# Fitting a nanobody to ribosomal protein S19e

A glutamate in the last helix of 30S ribosomal protein S19e stands out at this binding site, because arginines from the starting nanobody's CDR1 converge on its carboxylate. It belongs to a largely acidic helical surface of the target. All structures and binding effects described here are computed, not measured.

Target sequence: MFKIMDNKVYGIPKATILKKLKRRGKWGGAHTSLNKLTSGIPKHLRGKAKDITKDLIREGLLLSKPTSYGLEVSLNPKRRKEIDEIIHEYLSKE

Starting nanobody: DVQLQESGGGLVQAGGSLRLSCAASGSTSSLRRAGWWRQAPGKEREFVARILNRRNTFLADSVKGRFTISIDSAENTLALQMNRLKPEDTAVYYCFAEFRNSYWGQGTQVTVSS

Numbering runs sequentially along each chain and follows no antibody convention. The glutamate is target E89, and its partners are binder R32 and R33. Each trial mutates the current lead, meaning the best design so far, and is compared with it.

## Trial 1: R100Q+S102K

Predicted affinity falls with R100Q+S102K in CDR3. Binder R100 has no persistent partner, while S102 rests against target M5. The variant cannot be placed reliably on the target, so its new contacts are unknown. A long, charged lysine may fit poorly where serine sits, but its effect cannot be separated from that of the glutamine.

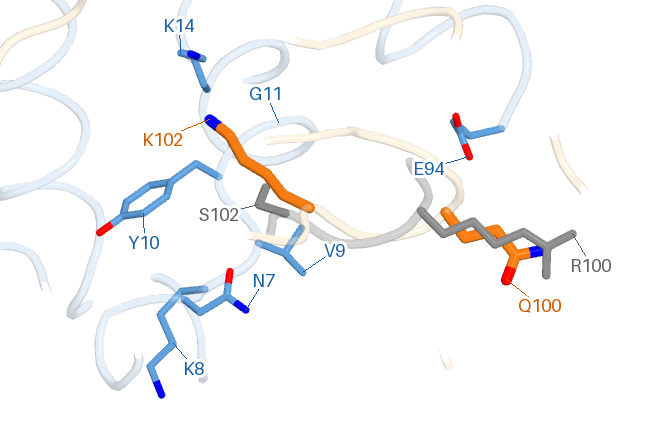
S102K and R100Q near target N7 to G11 and K14, with old side chains in gray, new ones in orange and target residues in blue. Only one of the repeated predictions is pictured each time, with dashes for its possible hydrogen bonds; a bond that most other predictions lack is treated as absent in the text.

## Trial 2: R33L+R50P

R33L+R50P is strongly disfavored by the calculation. In CDR1, R33 forms a salt bridge with target E89 and lies against Y90. In CDR2, R50 bridges to target E59 and E82. No dependable binding geometry emerges for the variant. Neither replacement can pair with a carboxylate, and proline may also distort the strand that carries it.

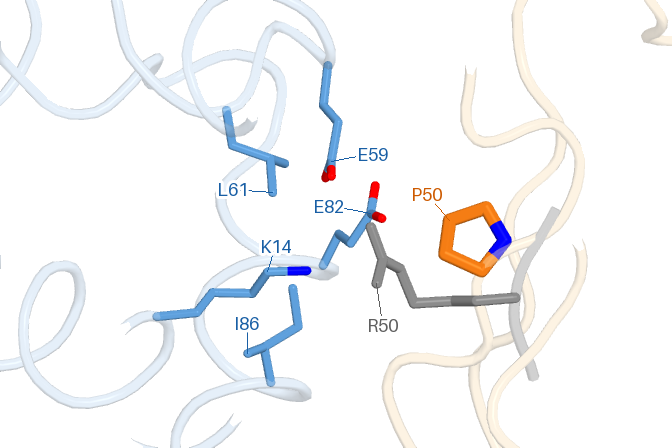
R50P, laid onto the current lead's pose, among target K14, E59, L61, E82 and I86.

## Trial 3: N101G+S102T

N101G+S102T is computed to be favorable, and both CDR3 mutations are carried forward. N101 has no lasting contact, whereas G101 grazes target D6 and N7. Where S102 simply leans on target M5, T102 makes a main-chain hydrogen bond with the M5 backbone and packs against target Y10.

Threonine favors an extended backbone and adds a methyl group, while glycine allows tight turns. Together they may help CDR3 lie along the target's N-terminal segment.

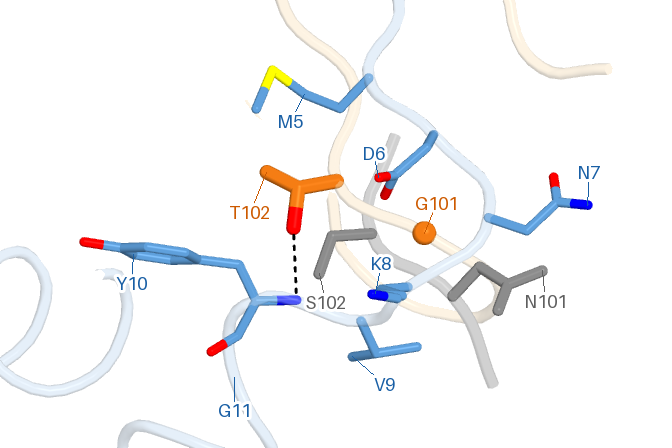
S102T and N101G beside the target segment from M5 to G11.

## Trial 4: R50E+F58K

With R50E+F58K in CDR2, predicted affinity falls steeply. R50 pairs with target E59 and E82, and binder F58 lies across target K81, E82 and E85. The variant has no reliable placement. In the old geometry, E50 would face acidic side chains and probably be repelled, while K58 would lack the ring's broad packing surface.

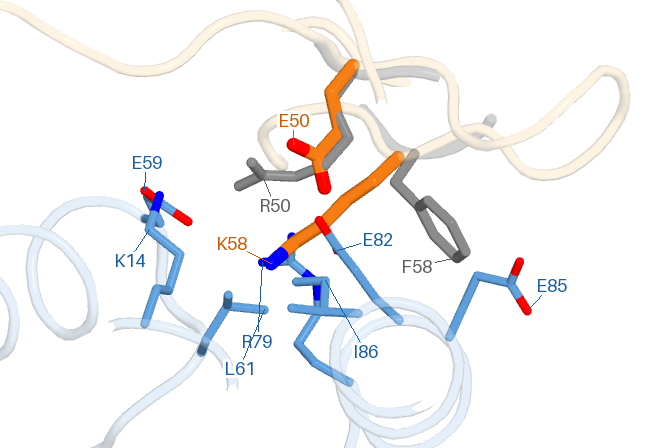
R50E and F58K, superimposed on the current lead's pose, near target K14, E59, E82 and E85.

## Trial 5: R33N+F58K

The calculation strongly disfavors R33N+F58K and yields no trustworthy complex. Asparagine is neutral and much shorter than arginine, so it cannot keep the salt bridge to target E89 and may not reach Y90. F58K again removes the ring beside target E82 and E85. Either change could account for the result.

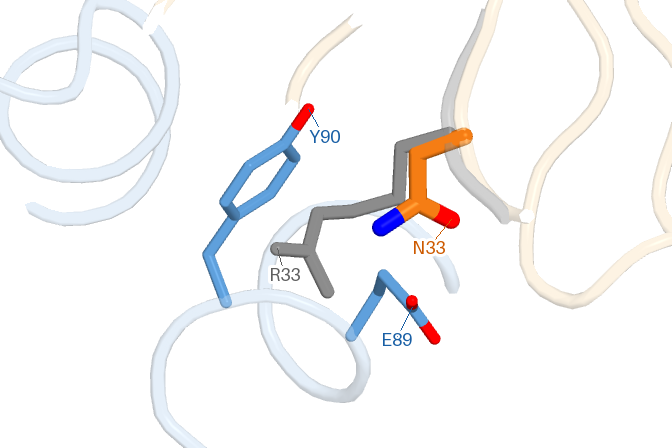
R33N, overlaid on the current lead's pose, with target E89 and Y90.

## Trial 6: F58Y+E98Y

F58Y+E98Y is computed to be highly unfavorable. In CDR3, E98 touches target Y10 and hydrogen-bonds to Y90, and tyrosine replaces its carboxylate with a bulky neutral ring. F58Y adds only a hydroxyl and looks the milder change, but the variant's binding mode is unresolved and neither mutation is tested alone.

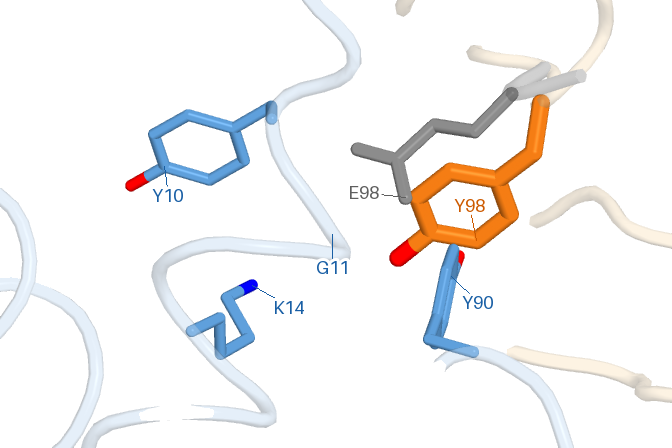
E98Y, laid onto the current lead's pose, near target Y10, G11, K14 and Y90.

## Trial 7: S29D+R100T

Predicted affinity rises sharply with S29D+R100T, and this variant becomes the current lead. The mutated residues' own contacts do not explain the gain. Position 29 in CDR1 has no steady partner before or after, and position 100 exchanges a glancing contact with target N7 for one with V9.

The nanobody as a whole shifts, however. Binder E98 now packs against target V9 and hydrogen-bonds to the Y10 backbone. In the framework, D61 gains a salt bridge to target R79, while W104 leaves target M5. A smaller residue at 100 may let CDR3 settle differently, although D29 could also contribute.

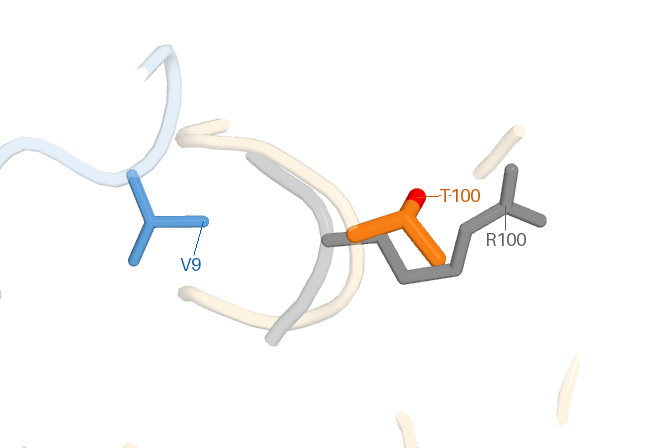
R100T next to target V9.

## Trial 8: F58R+T102E

F58R+T102E brings a large fall in predicted affinity. In the current lead, binder T102 lies against target Y10 and hydrogen-bonds to the backbones of K8 and Y10. A longer, charged glutamate may not suit such a close approach. Arginine at 58 might seem a match for target E82 and E85, yet the pair gives no convincing complex.

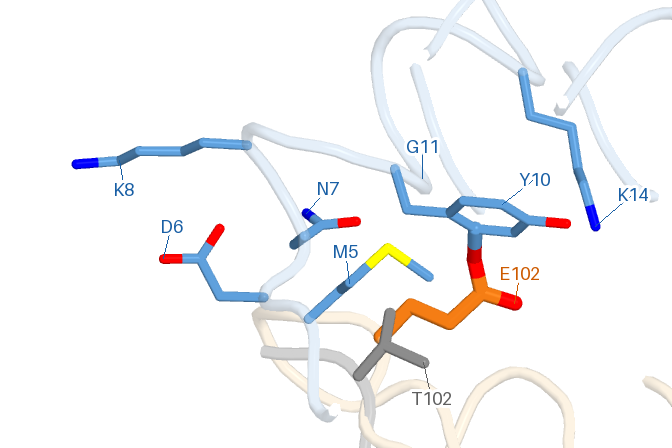
T102E near target M5 to K8, Y10, G11 and K14.

## Trial 9: E98Y+T100S

E98Y+T100S is heavily disfavored by the calculation. Binder E98 hydrogen-bonds to target Y90 and to the backbone of Y10 and G11. Y98 still packs against Y90 but loses those bonds and the contact with V9. S100 also gives up a light touch on V9, and new packing of binder N53 against target E89 does not compensate.

Target Y10 and G11 begin a helix, where exposed backbone NH groups welcome a carboxylate. That probably explains why glutamate suits this position.

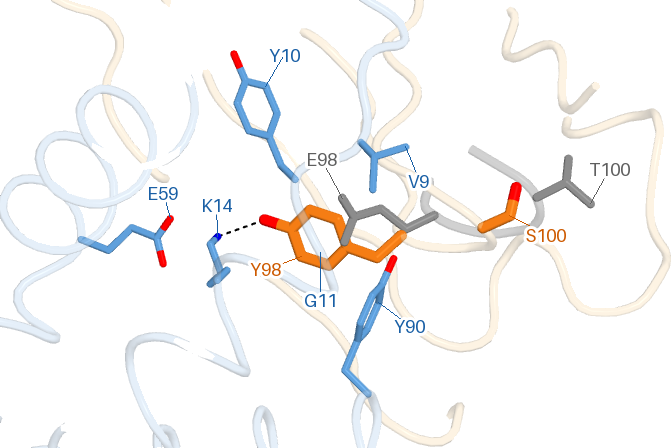
E98Y and T100S with target V9, Y10, G11 and Y90.

## Trial 10: N53L+G101R

For N53L+G101R, the computed effect is very unfavorable. N53 in CDR2 only brushes target E85 and E89, as G101 does target K8 and V9. Such light contacts explain little, and the variant's position is uncertain. Leucine may be poorly suited to acidic neighbors, or CDR3 may need glycine's flexibility.

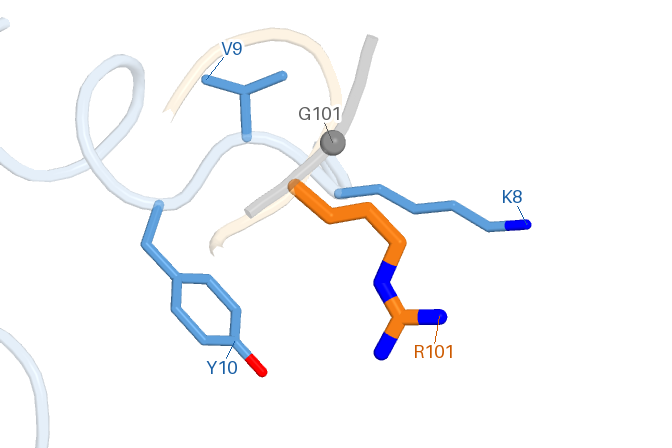
G101R, superimposed on the current lead's pose, beside target K8, V9 and Y10.

## Trial 11: R50M+E98K

Predicted affinity falls far with R50M+E98K, and no reliable arrangement is found. Methionine keeps much of arginine's length but has no charge to offer target E59 and E82. Lysine at 98 puts a hydrogen-bond donor where the target backbone at Y10 and G11 appears to need an acceptor.

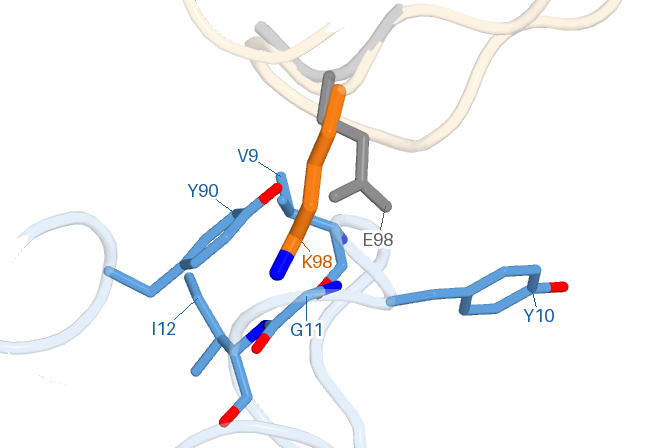
E98K, overlaid on the current lead's pose, near target V9 to I12 and Y90.

## Trial 12: R32A+F58R

R32A+F58R is computed to be strongly unfavorable. Alanine cannot maintain the salt bridge from CDR1 to target E89, and arginine replaces the ring resting on target E82 and E85. The new contacts cannot be established. Those glutamates expose methylene groups as well as charges, which may make a flat nonpolar face a good partner.

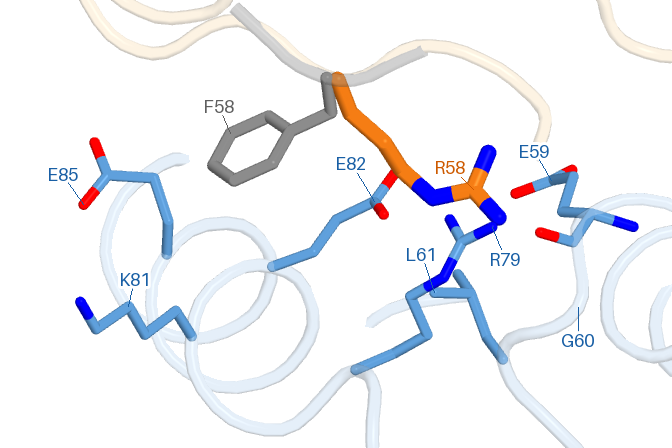
F58R, laid onto the current lead's pose, near target R79, K81, E82 and E85.

## Trial 13: F58L+F99P

The calculation disfavors F58L+F99P by a wide margin and leaves the binding mode undefined. Leucine remains nonpolar but offers target E82 and E85 a smaller, branched surface. Binder F99 only skims target V9, so any harm from proline may come through reshaping CDR3 beside E98.

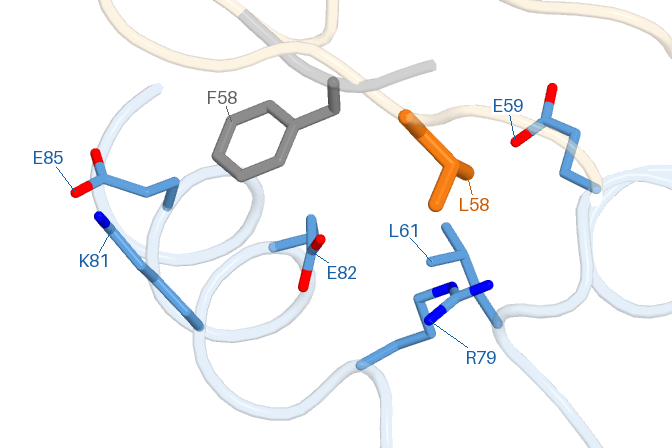
F58L among target E59, L61, R79, K81, E82 and E85.

## Trial 14: R32T+R50N

With R32T+R50N, predicted affinity falls markedly. The nanobody adopts a different orientation, in which T32 hydrogen-bonds to target Y90 and N50 both touches and hydrogen-bonds to target E82. The salt bridges from these positions to target E89, E59 and E82 are gone. Short neutral side chains appear to be poor substitutes for arginine here, even when they find partners.

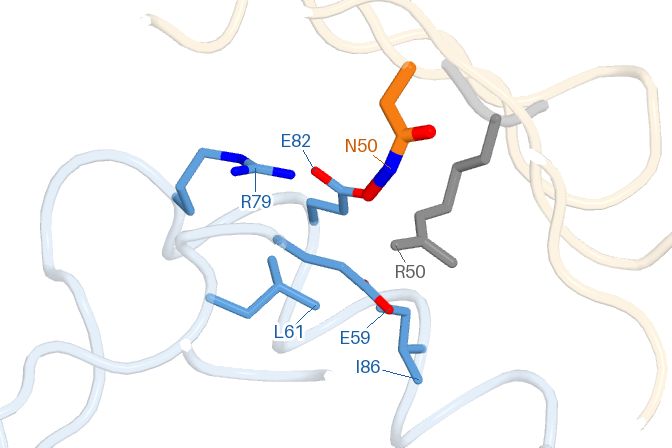
R50N with target E59, L61, R79, E82 and I86.

## Trial 15: L59R+T102V

L59R+T102V is strongly disfavored in the calculation. Position 59 in CDR2 just reaches target R79 with either side chain. V102 still packs against target Y10 but lacks the hydrogen bond to its backbone, and its main-chain partner changes from target K8 to M5.

The nanobody shifts, so that E98 loses its packing on target V9 and its bond to Y10, and binder N56 stops packing against target E85. An E98 salt bridge to target K14 and contacts from framework R45 and Y94 to target F2 do not make up the difference. Valine is nearly threonine's shape, which suggests that the hydroxyl matters, though R59 may also be repelled by target R79.

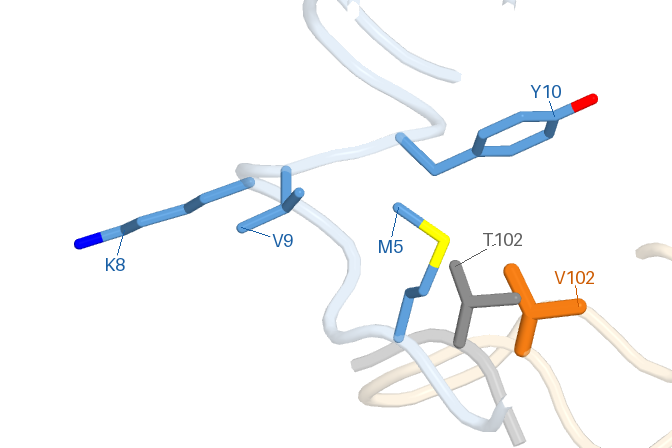
T102V beside target M5, K8, V9 and Y10.

## Trial 16: L52R+E98L

Predicted affinity falls heavily with L52R+E98L, and the variant cannot be placed with confidence. In CDR2, L52 nestles against target E85, I86 and E89, where arginine may be too long and polar. Leucine at 98 cannot make glutamate's side-chain hydrogen bonds to target Y10, G11 and Y90.

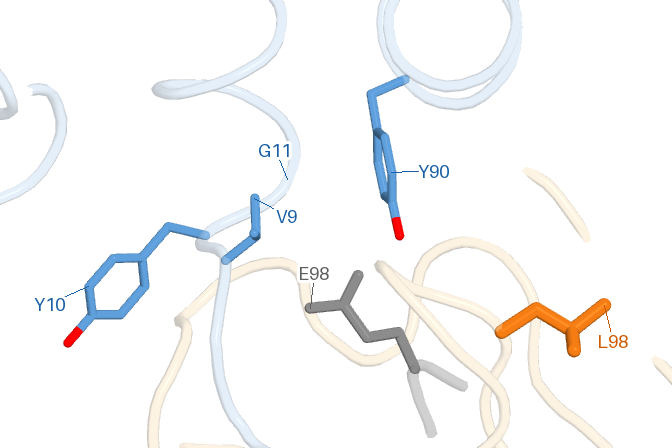
E98L near target V9, Y10, G11 and Y90.

## The final design

The best design is that of trial 7, carrying S29D+R100T+N101G+S102T. Its predicted affinity is far above that of the starting nanobody, and its interface is modelled with confidence.

Final nanobody: DVQLQESGGGLVQAGGSLRLSCAASGSTDSLRRAGWWRQAPGKEREFVARILNRRNTFLADSVKGRFTISIDSAENTLALQMNRLKPEDTAVYYCFAEFTGTYWGQGTQVTVSS

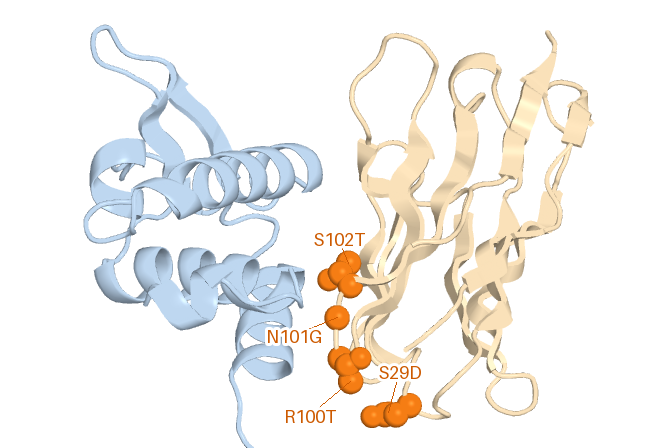
The whole final complex, with the target in pale blue, the binder in pale orange and the side chains changed by S29D+R100T+N101G+S102T as orange spheres.

## What this target wants from a binder

The predictions favor long, positive side chains facing the acidic helices: binder R32 and R33 at target E89, and R50 between target E59 and E82. Beside them they favor nonpolar packing, with binder L52 against target I86 and its neighbors, and the F58 ring across target E82 and E85. Framework residues, untested here, add packing through W37 and F47, and salt bridges from E44, R45 and D61 to target R58, D55 and R79, respectively.

In CDR3, the predictions favor hydrogen bonds to the target backbone. A glutamate at 98 meets target Y10 and G11, along with Y90, and a threonine at 102 runs beside target K8 and Y10. Small residues at 100 and 101 accompany this arrangement.

Because every trial changes two residues, advice on single positions remains an inference. The calculations argue against removing the arginines at 32, 33 and 50, replacing E98 or F58, putting a charge at 102 or removing its hydroxyl, and introducing proline at the interface. They also give no support to adding positive charge at 52 or 58 merely because the nearby target surface is acidic.